# Fitting a helical minibinder to proteasome assembly chaperone 3

A phenylalanine stands out near the end of a β-strand in lamprey (Petromyzontidae) proteasome assembly chaperone 3, just before a loop bearing an aspartate. The site around it is a leucine-rich sheet bordered by charged loops, and an 87-residue minibinder meets it with two helices. Every structure and binding outcome described here comes from computation, and none has been measured.

Target sequence, possibly one domain of the protein: SPVHSMASEDAVRSRQASAVVGGVHTDAFCCAFADRVLVLVTQRPRLGLLVSLAAVDGPPGSSESPAPQGSQGIPPTCDSRVLLGKDEPMSHVCAWNVAGHVSREAGGRPVLLALSLSGDVTPELVRALRAMVDTCRVW

Starting binder: NKEEKIMSEKIEELIEALVNLLEFIFKKFKKEFDEDVIKLIEVIKSSIKSDIEGIKKKSKDESVKKLALIASTIVDIVAEKLKKKNQ

Structure prediction before any mutation:
Amino acid sequence: SPVHSMASEDAVRSRQASAVVGGVHTDAFCCAFADRVLVLVTQRPRLGLLVSLAAVDGPPGSSESPAPQGSQGIPPTCDSRVLLGKDEPMSHVCAWNVAGHVSREAGGRPVLLALSLSGDVTPELVRALRAMVDTCRVW
Amino acid sequence: NKEEKIMSEKIEELIEALVNLLEFIFKKFKKEFDEDVIKLIEVIKSSIKSDIEGIKKKSKDESVKKLALIASTIVDIVAEKLKKKNQ
């Protein structure tokens, strides 16, 4: 496959998808801006949690890789803040995981994530949400 | 000339992304279009306008600058309509 498929890979600014995740109809929308990547993942007709994740100033790991640190399980050097919604520990962990994944894939770009889930957070749900967000890749 | 064409295409892509995003937001949140959704729209508006302004500042072509002004105006109008509808 060609590098980033085409010379105008920035031409696609947004993508969206729908699927059943954890038995619940789920919608995802991703949009790239110059200053951040916006990701919306919704299972309910309300906003839920809005989280801003930004990289902390410092040298990137090995500097050639968008997968910083290279160590399994070590989160990237970043700052996560809840802008809106309840800061419930499990919801924040899910949001941090999904937003961190997107940020790493996007070369460390900041991410604004809107996450609206209908049920409990499980590792299986987090993996499924990441997979769904990957189908909406705009980075 | 190629640089200016690329800048025009980026502005058009931003408008398309705005349209797609607003359709998504309206479809998903129309039943509970509350203050939190309005705040999200304001953050999005700010990001889009920042991108447009960056392109405008880099461009030396009056056609690109005019397109950027039109796009920024459209973003303002749409955001205001959504906030007003939810009043």

Replacements are always in the binder. Each mutant is built from, and compared with, the best design so far, called the current lead.

## 1. F29→Q/V37→L

Binder F29, in helix 1, rests against target T42, P45, R46 and L47, while V37, in helix 2, grazes L47. Predicted binding is greatly reduced, and the mutant has no reliable placement. Polar glutamine is probably a poor substitute for the ring, although the larger leucine may contribute.

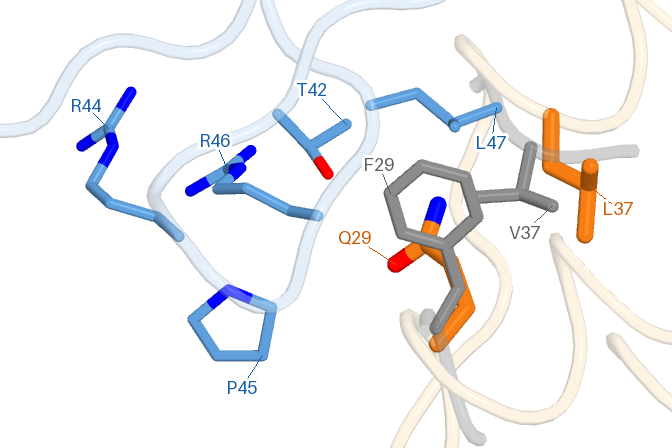
F29→Q/V37→L beside target T42 and R44 to L47, with old side chains in gray, new ones in orange and target residues in blue. These views use one predicted model apiece and draw its polar contacts as dashes; a bond that most other predictions lack is treated as absent in the text.

## 2. L21→Y/K39→P

Binder L21 nestles among target F29, L38 and L40, and K39 leans on target L84. The pair is predicted to impair binding, leaving the binder's position uncertain. Tyrosine may crowd a nonpolar pocket, and proline may distort helix 2.

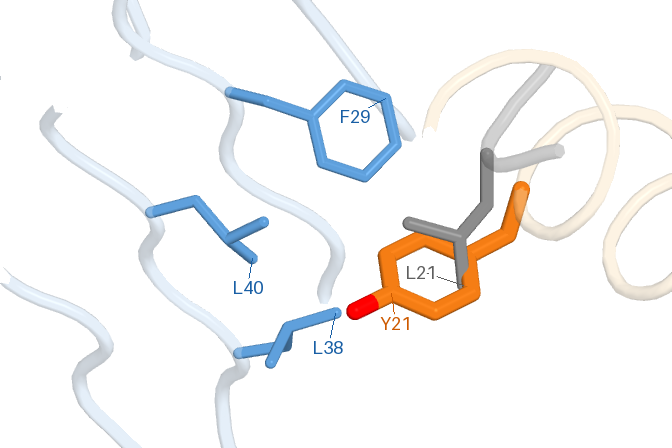
L21→Y with target F29, L38 and L40.

## 3. K10→R/E32→R

Binder K10 lies near the like charge of target R13, and E32 forms a salt bridge with target R46. Predicted affinity is lower. R10 finds no lasting partner, while R32 puts a positive charge beside R46. Trading attraction for repulsion is a plausible cause.

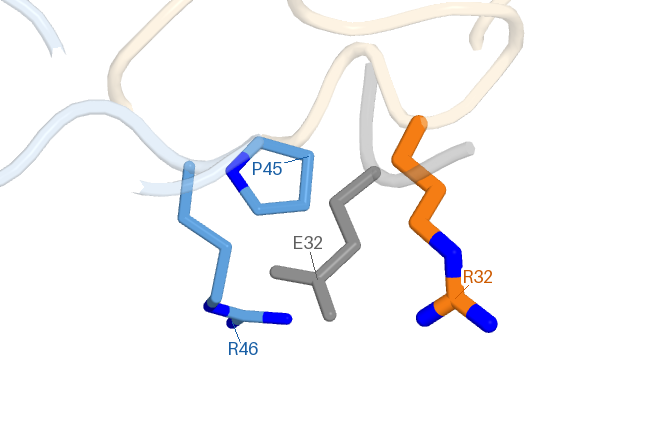
E32→R with target P45 and R46.

## 4. D51→T

Binder D51 touches target F33 and A34 and hydrogen-bonds to the A34 backbone, but sits close to the negative target D35. This replacement is predicted to stabilize the complex, and T51 is carried forward.

Threonine keeps the backbone bond and the contact with A34. Binder S47 now hydrogen-bonds to D35, and binder L40 reaches target A114. The benefit likely comes from removing a repulsive charge while preserving a useful polar group.

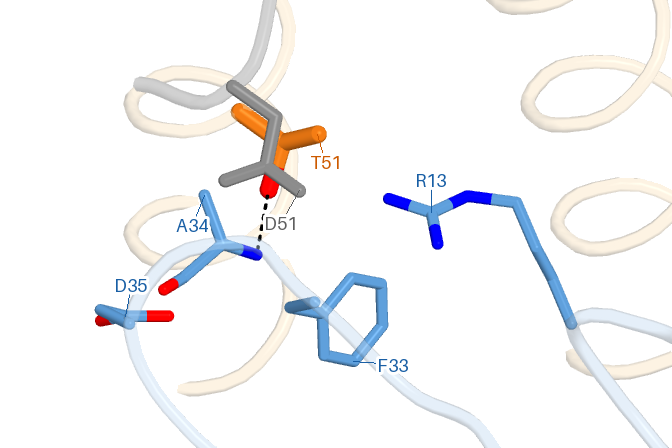
D51→T with target R13, F33, A34 and D35.

## 5. I48→K

Binder I48 lies against the ring of target F33. Lysine here is expected to hurt badly, and no dependable binding mode emerges. A charged side chain probably cannot replace isoleucine as a nonpolar cover for that ring.

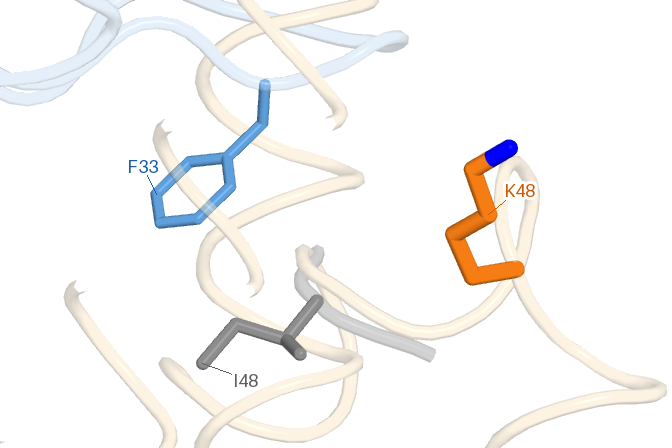
I48→K, laid onto the earlier design's pose, with target F33.

## 6. E12→A/I55→Y

Neither binder E12 nor I55 makes steady contact with the target. Predicted binding is improved, and both replacements enter the current lead.

A12 remains out of contact, whereas Y55 hydrogen-bonds to the backbone of target D10. The longer, hydroxyl-tipped side chain may extend the interface to this loop, but its effect cannot be separated from that of A12.

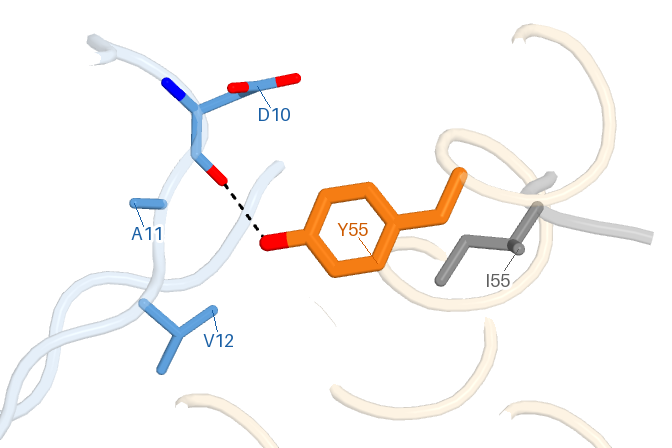
I55→Y with target D10, A11 and V12.

## 7. F24→T

Binder F24 spreads across target D27, A28, F29 and L40. Predicted affinity is far lower with threonine, and the mutant cannot be placed with confidence. A short, polar side chain presumably leaves much of this broad patch uncovered.

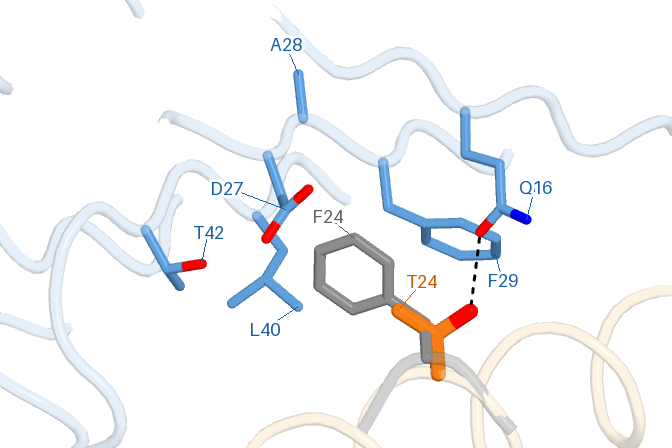
F24→T with target D27, A28, F29 and L40.

## 8. S47→Y

Binder S47 touches target F33 and hydrogen-bonds to D35 and R36. Predicted binding is essentially unchanged, so the current lead keeps serine.

Tyrosine contacts target F33, R36 and L112 but gives up those hydrogen bonds. Binder L14 and I44 also lose touch with target F33, and binder N20 loses its bond to target S14. Gains and losses appear to cancel.

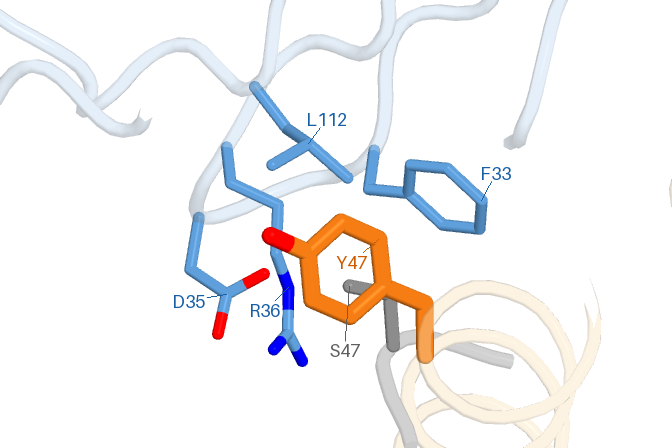
S47→Y with target F33, D35, R36 and L112.

## 9. L21→A/F29→V

Binder L21 meets target F29, L38 and L40, and binder F29 covers target P45, R46 and L47. Shrinking both is predicted to destabilize the complex severely.

A21 reaches only target F29. V29 keeps L47 and makes a backbone hydrogen bond to R46, but loses P45. Binder K28, D36 and L40 shed contacts too, suggesting that one or both large side chains help seat their neighbors.

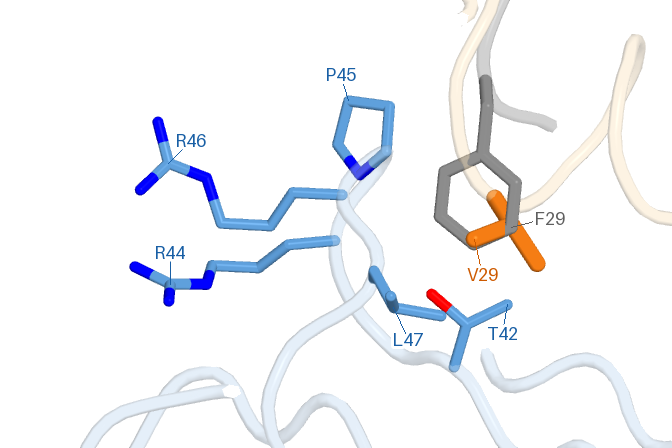
F29→V with target T42 and R44 to L47.

## 10. A17→V/D36→E

Binder A17 brushes target V12, S14, F29 and C31, while D36 lies against target L47 and L84. These replacements are expected to hurt.

V17 presses more closely on target V12, R13, S14 and C31, and E36 adds a salt bridge to R46. However, binder N20 loses its bond to S14, and I44 leaves target F33. The extra bulk may shift the helices enough to outweigh the new contacts.

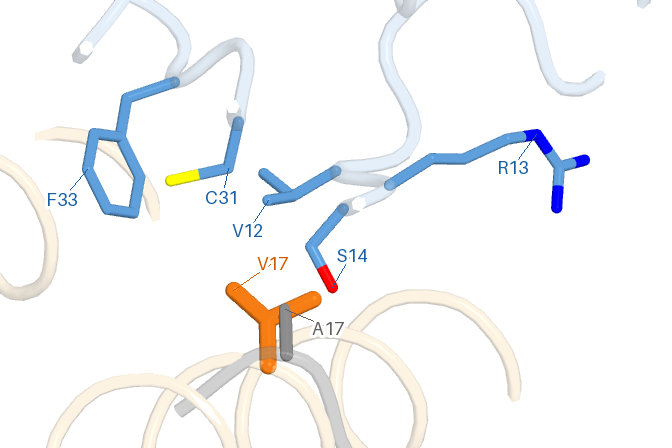
A17→V with target V12, R13, S14 and C31.

## 11. F24→P/E32→L

Binder F24 covers target D27, A28, F29 and L40, while E32 now only skims P45 and R46. Predicted binding falls sharply, with no credible arrangement of the complex. Proline removes the ring and may bend helix 1. Given mutant 7, position 24 is the likelier cause.

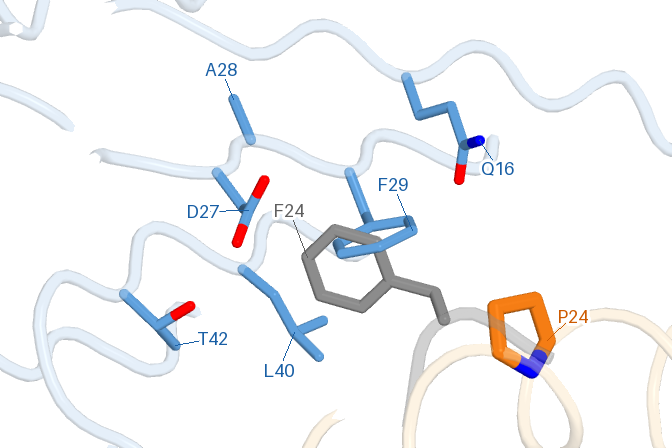
F24→P with target D27, A28, F29 and L40.

## 12. L14→A/L40→F

Binder L14 contacts target V12 and F33, and binder L40 contacts target L47, L50 and A114. Predicted affinity is lower.

A14 retains only V12. F40 gains target L38 and L40 but loses A114, while binder D36 and V43 part from target L47 and L112, respectively. The ring may displace its neighbors, or the shortened residue 14 may leave a gap.

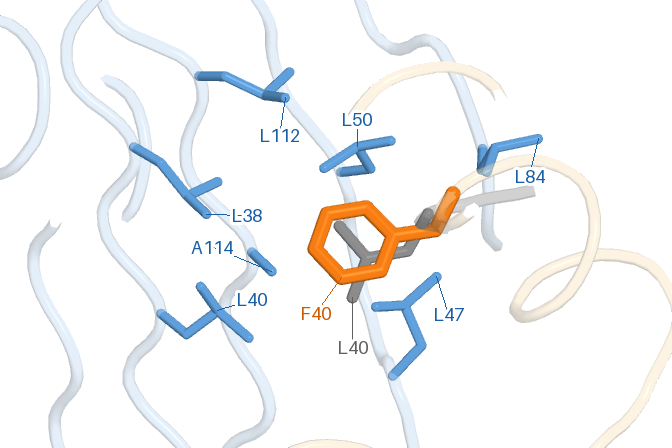
L40→F with target L38, L40, L47, L50 and A114.

## 13. E13→D/K28→F

Binder E13 forms a salt bridge with target R13. K28 forms another with target D27 and also touches T42 and R44. The pair is predicted to impair binding greatly.

D13 merely grazes target V12, and F28 lies along target T42 to P45. Both salt bridges vanish, and the ring's nonpolar contacts apparently cannot compensate.

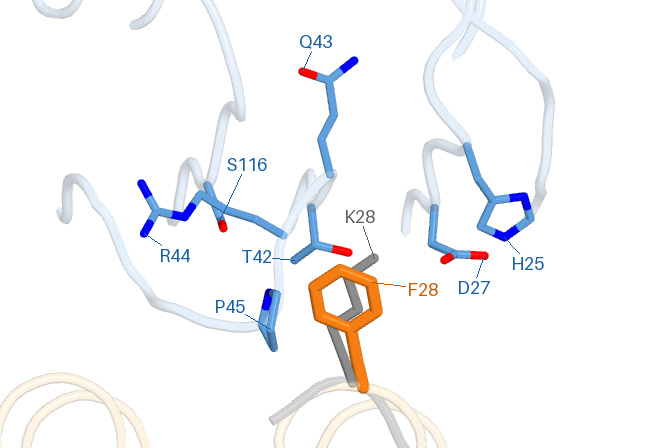
K28→F with target D27 and T42 to P45.

## 14. V37→H

Binder V37 makes only light contact with target L47. Histidine is predicted to destabilize the complex.

H37 meets L47 and hydrogen-bonds to the target P45 backbone, but binder F29 loses L47, K28 loses target T42, and L21 loses target L40. The larger side chain probably intrudes on the seating of helix 1.

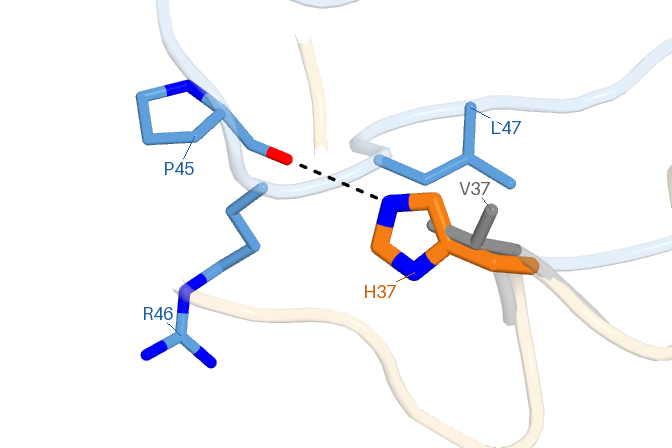
V37→H with target P45, R46 and L47.

## 15. V43→L

Binder V43 touches target L112. Predicted binding is improved, and L43 joins the current lead.

Leucine reaches target L50 as well as L112. Binder L21 gains target F33, I25 gains target L40, and D34 hydrogen-bonds to the target L47 backbone. Some contacts lapse, including binder L14 with target F33 and the bond from N20 to target S14. On balance, the longer side chain seems to fill this nonpolar patch better.

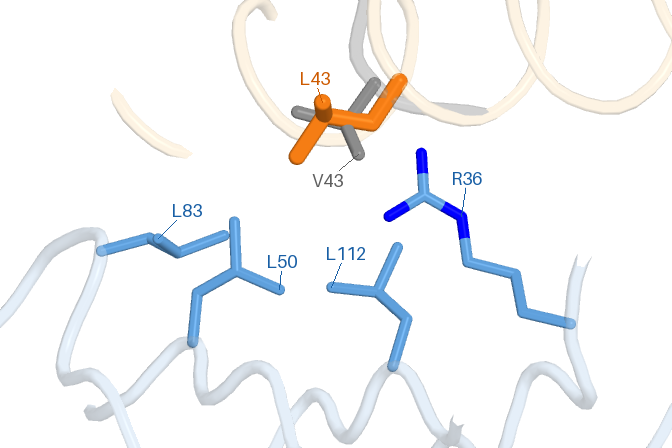
V43→L with target R36, L50, L83 and L112.

## 16. A17→S/S72→D

Binder A17 lightly touches target V12, S14, F29 and C31, while S72, in helix 3, has no steady partner on the target. Predicted binding is reduced.

S17 hydrogen-bonds to the V12 backbone, D72 stays out of contact, and binder D34 loses its bond to target L47. These contacts do not clearly explain the result.

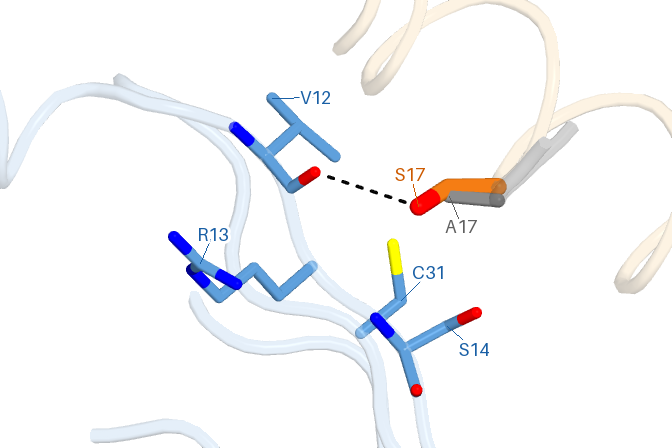
A17→S with target V12, R13, S14 and C31.

## 17. S47→W

Binder S47 still touches target F33 and hydrogen-bonds to D35 and R36. Tryptophan is expected to hurt considerably.

W47 contacts target F33, R36, L38 and L112, but serine's hydrogen bonds disappear. Binder L21 loses target F33, D34 loses its bond to target L47, and binder L40 trades target A114 for L47. Since tyrosine was tolerated, the larger indole may exceed the available room, particularly with L43 now nearby.

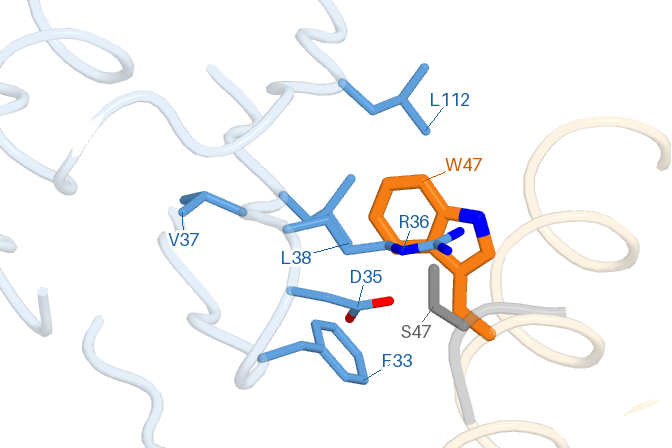
S47→W with target F33, D35, R36, L38 and L112.

## The final design

Mutant 15 is the best overall, carrying E12→A/V43→L/D51→T/I55→Y. Its predicted affinity is far higher than that of the starting binder, and its interface is modelled with confidence. In this complex, binder K10 and K58 also form salt bridges with target D10.

Final binder: NKEEKIMSEKIAELIEALVNLLEFIFKKFKKEFDEDVIKLIELIKSSIKSTIEGYKKKSKDESVKKLALIASTIVDIVAEKLKKKNQ

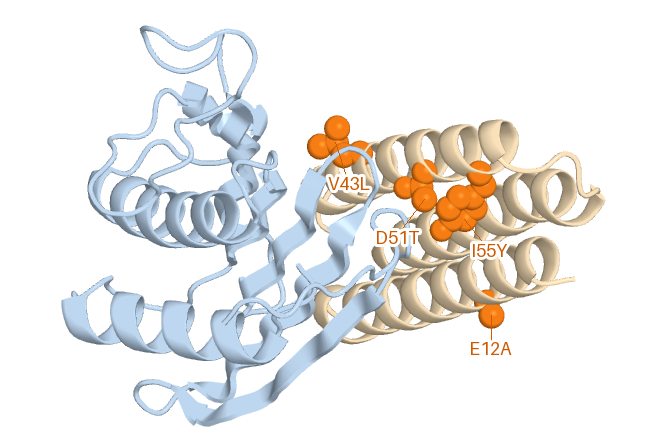
The whole final complex, with the target in pale blue, the binder in pale orange and side chains that differ from the start as orange spheres.

## What this target wants from a binder

The predictions favor nonpolar side chains of well-matched size across the sheet. Single replacements give the clearest support for binder F24 over target F29 and L40, I48 against target F33, and L43 between target L50 and L112. Paired replacements suggest keeping binder L21 and L40 on the sheet and binder F29 against the P45 to L47 loop.

At the rim, they favor complementary polar groups: neutral T51 at the target A34 backbone and small S47 beside target D35 and R36. With less certainty, they also support binder K28 opposite target D27, Y55 reaching the target D10 backbone, and the long acidic side chain of E13.

The predictions argue against like charges near target D35 or R46, polar residues in place of the nonpolar anchors, and proline within the contact helices. They also disfavor histidine at binder position 37 and tryptophan at 47, whose new contacts come at the expense of their neighbors' fit.